Antibody Fv variants against a Nocardia pyridoxamine 5'-phosphate oxidase putative domain-containing protein

Target sequence: MSLPRTTSKSLSDSEIRQLAARIEAGQKPTVWFTAAAVGIEAGRSGKVVGMADPSEPDYLRVRPAGSTDTLAFSPSELTLASPHRRGRR

Starting Fv, with VH and VL each numbered sequentially: VH: EVQLVQSGAEVKKPGDSLKISCKGSGYTFTNYSIGWVRQKPGKGLEWMGIIYPKDIVKRYSPSSLGQVSISVDKSISTAYLQWSSLKASDTAMYYCARGGGPPGSSGGSYQYGYWGQGTLVTVSS VL: QSVLTQPPSVSAAPGQKVTISCSGSNSNIGRNFVSWYQQLPETAPKLLIYENSKRPSGIPDRFSGSKSGTSATLGITGLQTGDEADYYCGTYDSSLPRAVFGTGTKVTVL

All structures and binding effects described here are computed estimates, and none has been checked by experiment.

Variant 1. The starting Fv, as first parent, received VH Ile56→Val in CDR-H2 and VH Ser105→Gly in CDR-H3. It had no reliable modeled position on the target, so neither old residue had a known partner. Computed binding stayed about level, and the parent was kept. Trimming the two side chains left the placement just as uncertain.

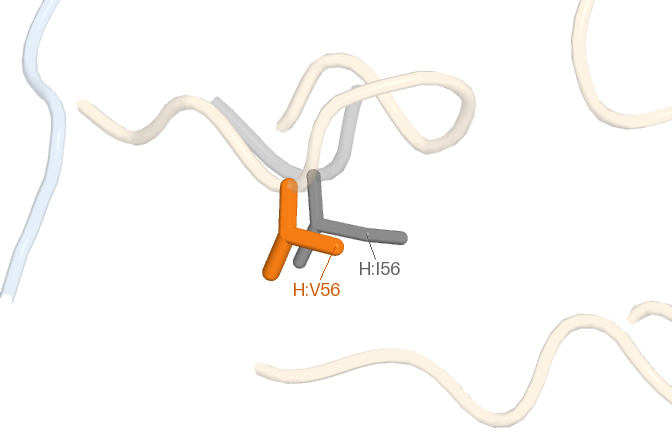
VH Ile56→Val, with no target residue near enough to draw; close-ups show the old side chain in gray, the new one in orange and target residues in blue. Only one of the repeated predictions is pictured each time, with dashes for its possible hydrogen bonds; some don't hold up in repeat predictions, and the text doesn't count them.

Variant 2. VH Tyr52→Arg in CDR-H2 was paired with VH Ser109→Ala in CDR-H3, again without known contacts for either. This variant was predicted to bind worse and was dropped. It exchanged an aromatic ring for a positive charge and removed a serine hydroxyl, but with no dependable pose the decline could not be explained.

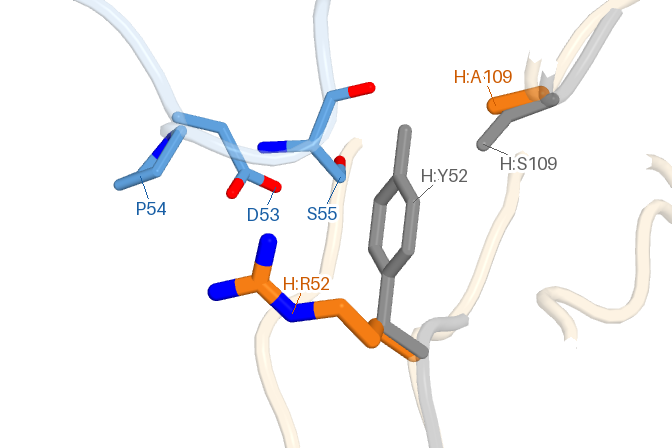
VH Tyr52→Arg and Ser109→Ala, shown with target Asp53, Pro54 and Ser55.

Variant 3. VH Gly101→Arg and Ser105→Gly both altered CDR-H3, whose partners on the target were still undefined. The pair was predicted to be harmless but brought no real gain, so the parent stayed. The Fv still did not settle on a site.

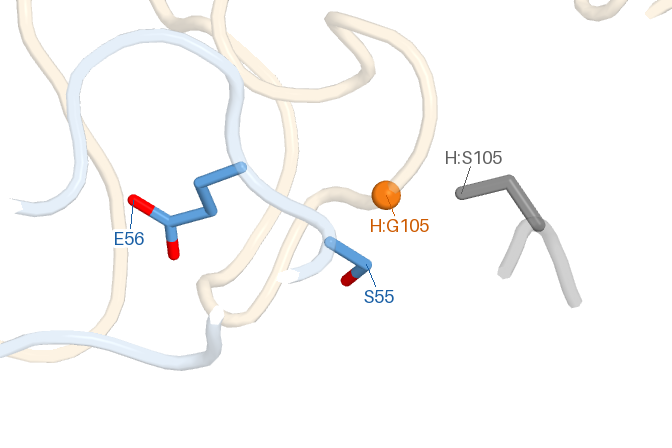
VH Ser105→Gly beside target Ser55 and Glu56.

Variant 4. VH Gly100→Ala and Ser106→Pro in CDR-H3 were combined with VL Asn32→Gln in CDR-L1. None of the old residues had an assignable contact. Computed binding went up, and this variant became the parent. The Fv now had a defined pose, although none of the new residues touched the target consistently. Alanine and proline both restrict the backbone, so a better organized CDR-H3 is one possible explanation, but the three mutations were not tested separately.

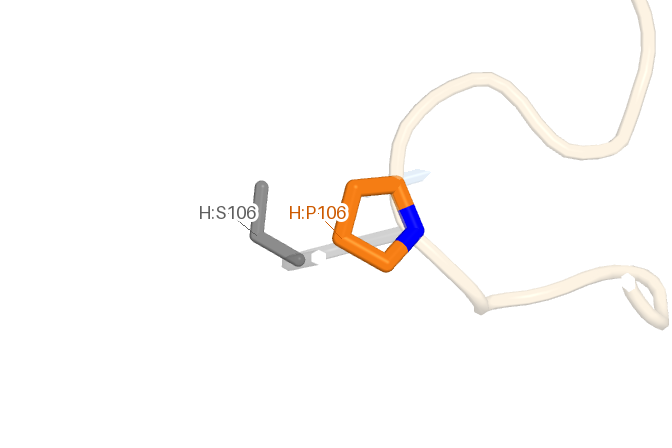
VH Ser106→Pro, with no target residue close enough to appear.

Variant 5. The mutations were VH Asp55→Trp, Arg59→His and Ser109→Tyr. VH Asp55 had only grazed target Arg61, and VH Ser109 had hydrogen-bonded to target Glu56. VH Arg59 had formed salt bridges with target Asp58 and Glu77, while lying against target Ala72 and hydrogen-bonding to its backbone. The variant was predicted to bind much worse, and the parent was retained. No reliable pose remained. Histidine is shorter than arginine and mostly uncharged, so it probably could not keep the salt bridges, though either new bulky ring might also have interfered.

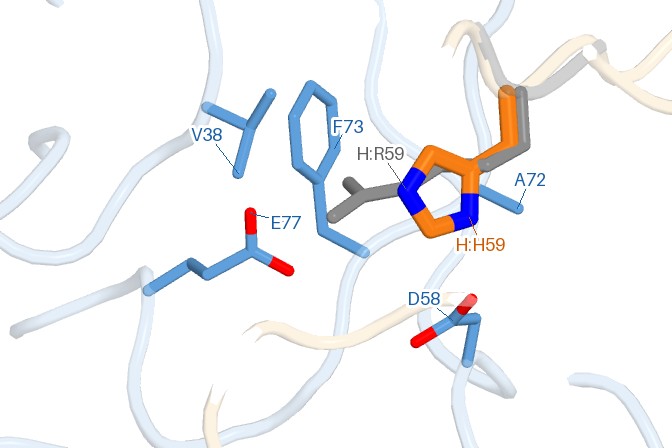
VH Arg59→His among target Val38, Asp58, Ala72, Phe73 and Glu77.

Variant 6. VH Val57→Leu changed a CDR-H2 residue that had nestled against Arg61, Thr70, Leu71 and Ala72 on the target's strands. Computed binding fell sharply, and leucine was rejected. The model could no longer place the Fv with confidence. Both side chains are hydrophobic, so shape was the likely problem: valine is compact and favors an extended backbone, whereas leucine reaches farther into a space that may already have been full.

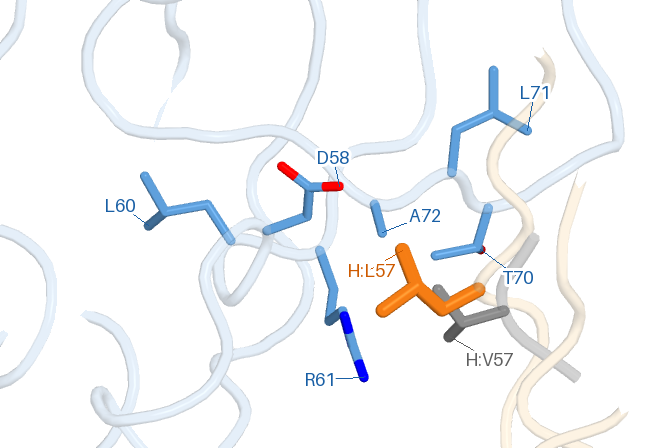
VH Val57→Leu with target Arg61, Thr70, Leu71 and Ala72 around it.

Variant 7. VH Lys58→Trp replaced a side chain that had rested on target Asp69 and formed a salt bridge with it. The lysine's backbone had also hydrogen-bonded to the backbone of target Thr70 and Ala72, much as neighboring strands pair in a sheet. This mutation was predicted to be very harmful and was not kept. The pose became uncertain. Tryptophan cannot supply the charge that complements the aspartate, and its bulk may have disturbed the backbone pairing as well.

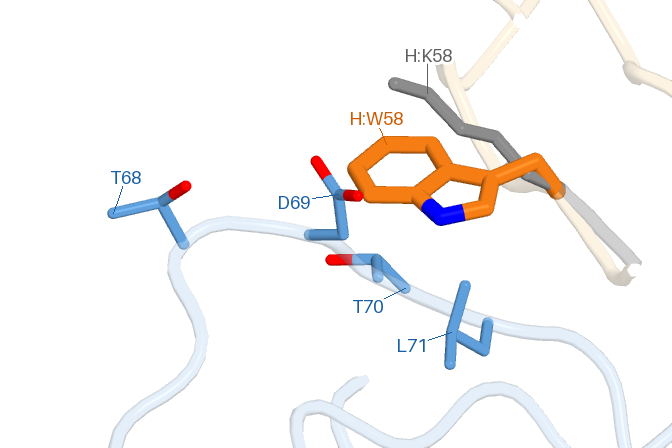
VH Lys58→Trp next to target Asp69, Thr70 and Leu71.

Variant 8. VH Ser105→Gly was tried with VH Ser109→Arg. The first serine had brushed target Ser55, and the second had made the hydrogen bond to target Glu56. Computed binding went down steeply, leaving the parent in place. The variant lacked a dependable pose. Arginine might seem a good match for an acidic loop, but it may have been too long for a spot where a small hydroxyl already reached the glutamate. This pair alone could not show which mutation was responsible.

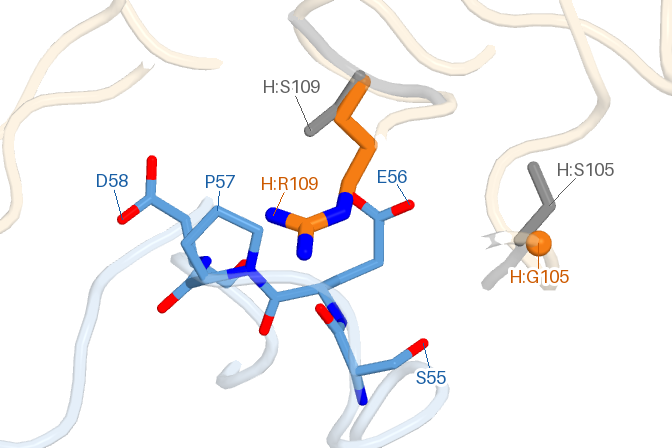
VH Ser109→Arg and Ser105→Gly along target Ser55, Glu56, Pro57 and Asp58.

Variant 9. VH Ser105→Gly was made by itself, removing the side chain that had lightly touched target Ser55. The variant was predicted to bind much better and became the parent. The glycine made no consistent contact, but the interface shifted around it. VH Pro103 came to rest on target Glu56, and VH Tyr52 moved its hydrogen bond from target Glu56 to Asp58. VH Arg59 gained packing on target Phe73 while giving up its salt bridge to target Asp58, and VH Tyr60 left target Leu71. Glycine may have allowed a turn that suited the loop once the variant 4 mutations were present, since it had brought no gain in variants 1 and 3. The result also pointed to VH Ser109→Arg as the harmful part of variant 8.

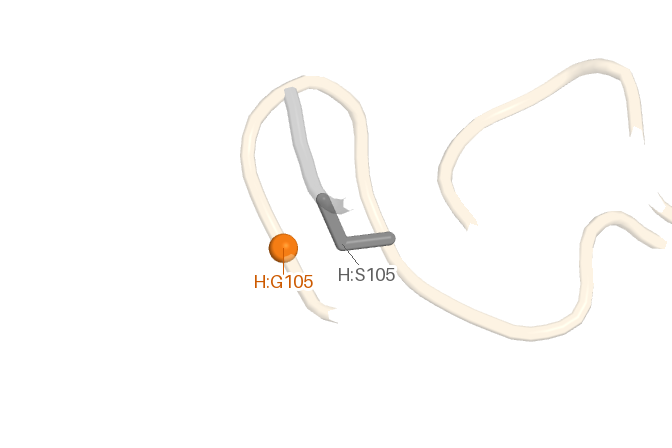
VH Ser105→Gly, with no target residue within drawing range.

Variant 10. VH Arg59→Asn altered the residue that had packed on target Ala72 and Phe73, hydrogen-bonded to the Ala72 backbone and formed a salt bridge with target Glu77. A large drop in computed binding followed, so arginine stayed. The Fv lost its defined placement. Asparagine can form hydrogen bonds, but it probably lacked the length and charge needed to lie along the strand and pair with the glutamate in the nearby helix.

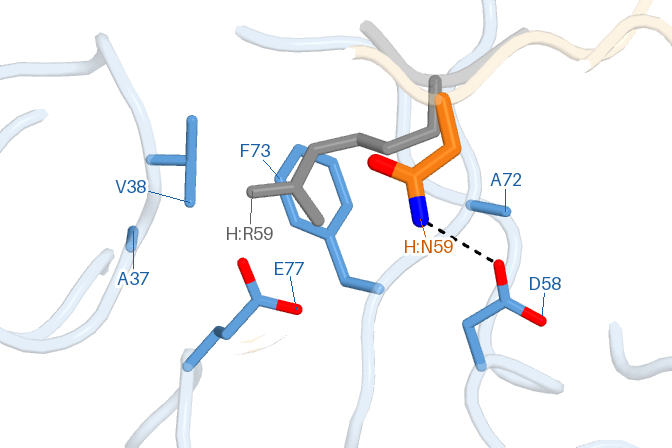
VH Arg59→Asn near target Ala72, Phe73 and Glu77.

Variant 11. VH Pro103→Ile changed the CDR-H3 proline that had leaned on target Glu56. The substitution was predicted to be strongly harmful and was discarded. Isoleucine only skimmed the glutamate. VH Gly104 gained a backbone hydrogen bond to target Ser55, but VH Ser109 lost its backbone bond to target Glu56, and VH Arg59 no longer packed on target Phe73. The proline ring had probably helped shape the loop in a way that another nonpolar side chain could not.

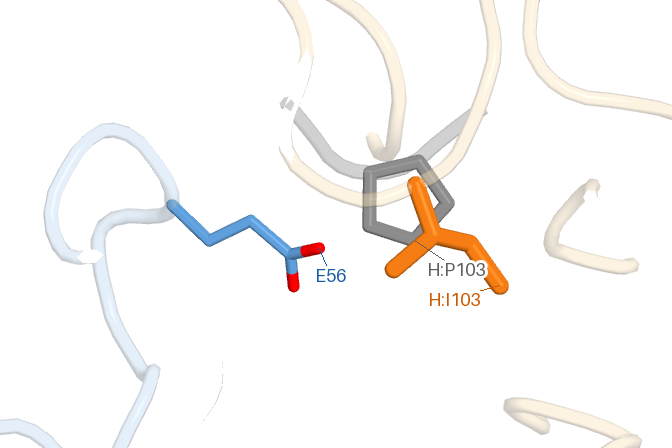
VH Pro103→Ile beside target Glu56.

Variant 12. VH Tyr52→Met, Arg59→Ser and Pro103→Leu were introduced together. The tyrosine had hydrogen-bonded to target Asp58 and packed on target Arg61, the arginine had engaged target Ala72, Phe73 and Glu77, and the proline had lain against target Glu56. The Fv was predicted to bind far worse, and the parent was unchanged. No trustworthy pose emerged. Replacing either the arginine or the proline had already been costly, and methionine also lacks the tyrosine hydroxyl, so several losses may have added up.

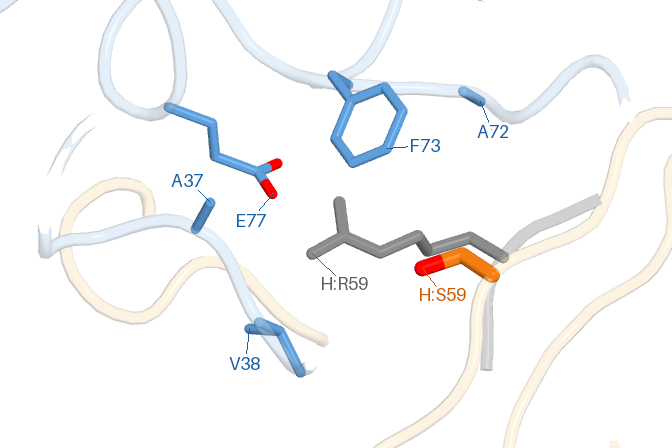
VH Arg59→Ser with target Val38, Ala72, Phe73 and Glu77.

Variant 13. VH Asp55→Glu was combined with VH Gly101→Arg. The aspartate had been in marginal contact with target Arg61, and the glycine had had no regular partner. The pair was predicted to be helpful and was carried into the new parent. Neither new side chain made a lasting contact. Elsewhere, the VH Gly105 backbone hydrogen-bonded to target Ser55, and VL Tyr92 packed on target Asp58. VH Tyr52 lost its hydrogen bond to target Asp58 and its packing on target Arg61, and VH Pro103 stopped packing on target Glu56. The benefit appeared indirect, perhaps a reseating of the loops, and could not be assigned to either mutation.

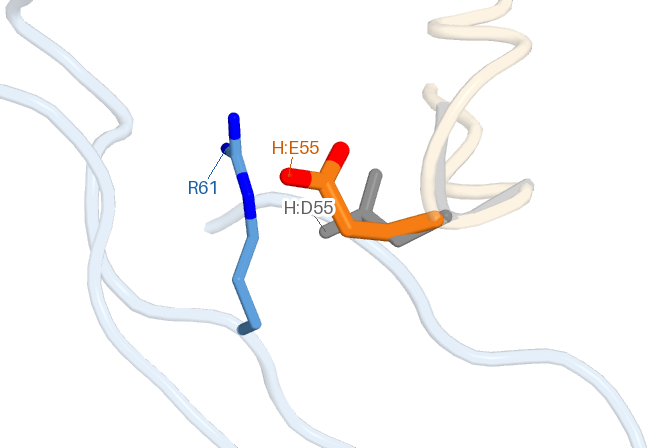
VH Asp55→Glu near target Arg61.

Variant 14. This variant carried VH Lys58→Pro, Gly104→His and Pro106→Lys. The lysine had held target Asp69 and paired with the backbone of target Thr70 and Ala72. The glycine backbone had hydrogen-bonded to target Glu56, and the proline had just reached target Ser55 and Pro57. Computed binding dropped a long way, and the set was rejected. The pose was no longer reliable. Proline has neither a positive charge nor a backbone NH, making it a likely mismatch at VH position 58, though the other mutations may also have reshaped CDR-H3.

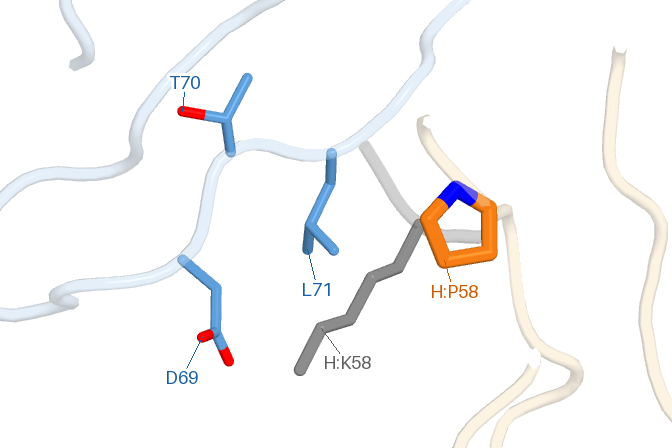
VH Lys58→Pro alongside target Asp69, Thr70 and Leu71.

Variant 15. VH Gly104→Lys, Gly105→Arg and Ser109→Asp placed charged residues in CDR-H3. The glycines had made backbone hydrogen bonds to target Glu56 and Ser55, respectively, and the serine had bonded to target Glu56 through both backbone and side chain. The combination was predicted to be very harmful, so the parent was kept. The model gave no firm placement. Long side chains may have prevented the close backbone approach that glycine allowed, and aspartate could have repelled the target's glutamate.

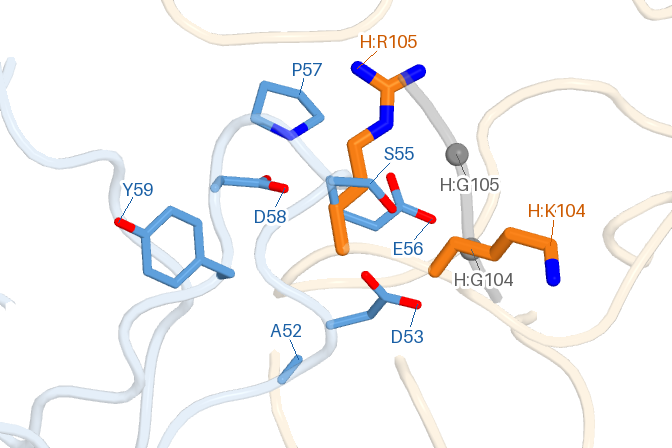
VH Gly104→Lys and Gly105→Arg by target Asp53, Ser55, Glu56, Pro57 and Asp58.

Variant 16. VH Gly105→Ser and Pro106→Ser restored both starting serines. The glycine backbone had bonded to target Ser55, while the proline had lightly touched target Ser55 and Pro57. This variant was predicted to bind much worse and was set aside. VH Ser105 had no stable contact, and VH Ser106 took over the backbone bond to target Ser55. VH Tyr52 regained its hydrogen bond to target Asp58, and VH Tyr110 packed on target Pro57. However, VH Lys58 lost its packing and salt bridge with target Asp69, and VL Tyr92 stopped packing on target Asp58. The Gly-Pro turn thus seemed to influence how the whole Fv sat.

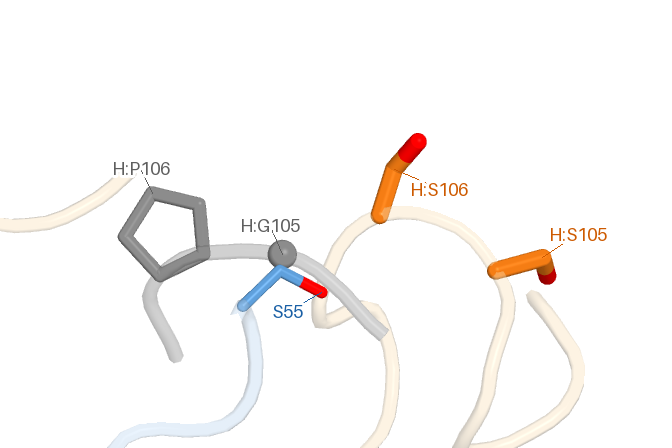
VH Gly105→Ser and Pro106→Ser next to target Ser55.

Variant 17. VH Lys58→Ser came with VH Pro106→Thr. The lysine had made its salt bridge to target Asp69 and its backbone bonds to target Thr70 and Ala72, and the proline had sat at the edge of target Ser55 and Pro57. Computed binding went down heavily, and neither mutation was adopted. The Fv could not be placed reliably. Serine can still pair through its backbone, so the missing long, charged side chain, the loosened CDR-H3 turn, or both were the likely cause.

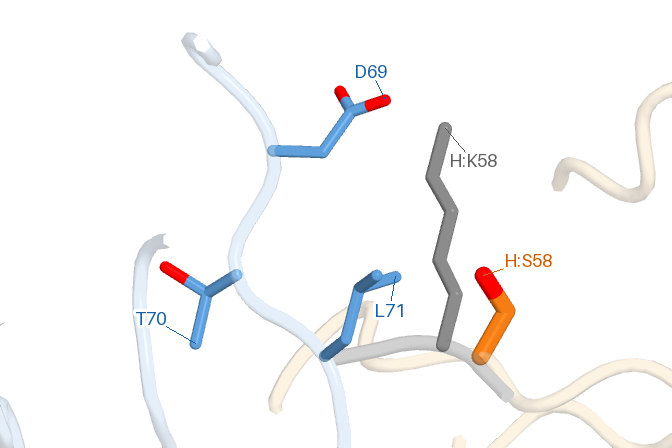
VH Lys58→Ser facing target Asp69, Thr70 and Leu71.

Variant 18. The mutations were VH Tyr52→Glu, Ile56→Tyr and Gly105→Ala. The tyrosine had grazed target Asp58 and Arg61, the isoleucine had grazed target Thr70, and the glycine had made the backbone bond to target Ser55. The variant was predicted to bind far worse and did not replace the parent. VH Glu52 formed a salt bridge with target Arg61, while VH Tyr56 only brushed target Thr70, and VH Ala105 only brushed target Ser55 and Glu56. VH Val57 lost its packing on target Leu71, and VH Gly104 lost its backbone bond to target Glu56. VH Tyr110 traded its hydrogen bond to target Asp58 for packing on target Pro57, and VL Tyr92 picked up a hydrogen bond to that aspartate. The new contacts apparently did not offset the losses, which could not be traced to one mutation.

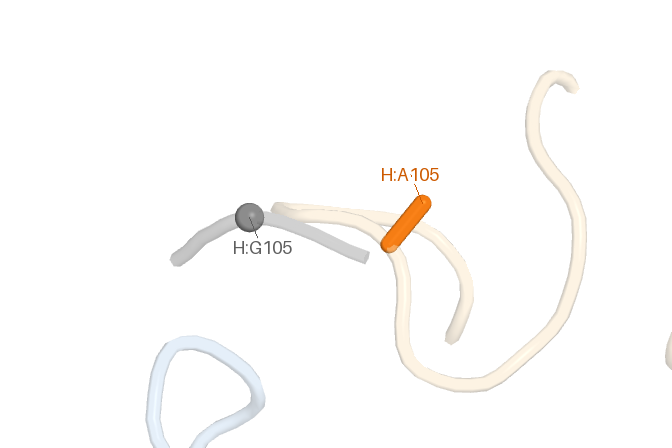
VH Gly105→Ala, with no target residue near enough to be shown.

The best design was variant 13, which had a confidently modeled interface and was predicted to bind far better than the starting Fv. It carried VH Asp55→Glu, Gly100→Ala, Gly101→Arg, Ser105→Gly and Ser106→Pro, together with VL Asn32→Gln.

Final sequence: VH: EVQLVQSGAEVKKPGDSLKISCKGSGYTFTNYSIGWVRQKPGKGLEWMGIIYPKEIVKRYSPSSLGQVSISVDKSISTAYLQWSSLKASDTAMYYCARGARPPGGPGGSYQYGYWGQGTLVTVSS VL: QSVLTQPPSVSAAPGQKVTISCSGSNSNIGRQFVSWYQQLPETAPKLLIYENSKRPSGIPDRFSGSKSGTSATLGITGLQTGDEADYYCGTYDSSLPRAVFGTGTKVTVL

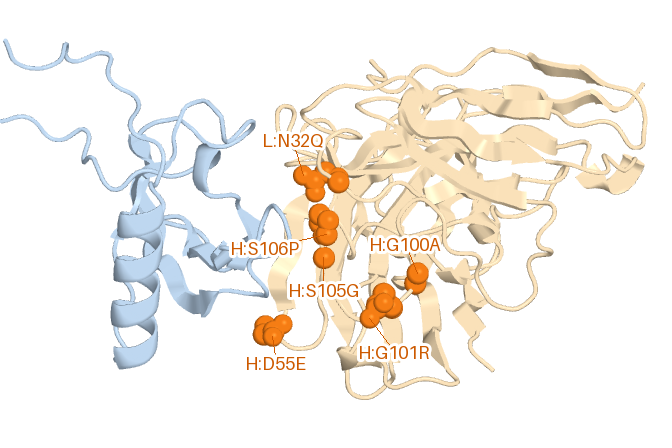
The whole final complex, with the target in pale blue, the Fv in pale orange and side chains that differ from the start as orange spheres.

Against this target, the predictions favored a CDR-H2 segment laid along the strand from target Thr70 to Phe73. VH position 57 called for a compact valine against target Arg61, Thr70, Leu71 and Ala72. VH position 58 called for lysine, whose backbone paired with the strand while its charge met target Asp69. VH position 59 called for arginine, long enough to cover target Ala72 and Phe73 and reach Glu77. Nonpolar contacts flanked this segment, with VH Pro62 on target Val38, VH Leu65 on target Gly39, and VL Pro97 on target Val38 and Glu77, although these positions were never varied.

At the target's loop from Ser55 to Asp58, the models favored small residues and backbone hydrogen bonds. VH Gly105 bonded to target Ser55, and VH Gly104, Gly108 and Ser109 bonded to target Glu56, with VH Pro103 and Pro106 probably setting the loop's shape. VH Tyr110, VL Tyr92 and VL Gln32 together covered target Pro57 and Asp58.

The predictions argued against enlarging VH Val57, removing the positive side chains at VH 58 and 59, replacing the CDR-H3 prolines, or putting bulky or charged residues at VH 104, 105 and 109, though several of these changes were tested only in combination. The computed gains came from mutations whose side chains made little direct contact and that seemed to help the loops fit.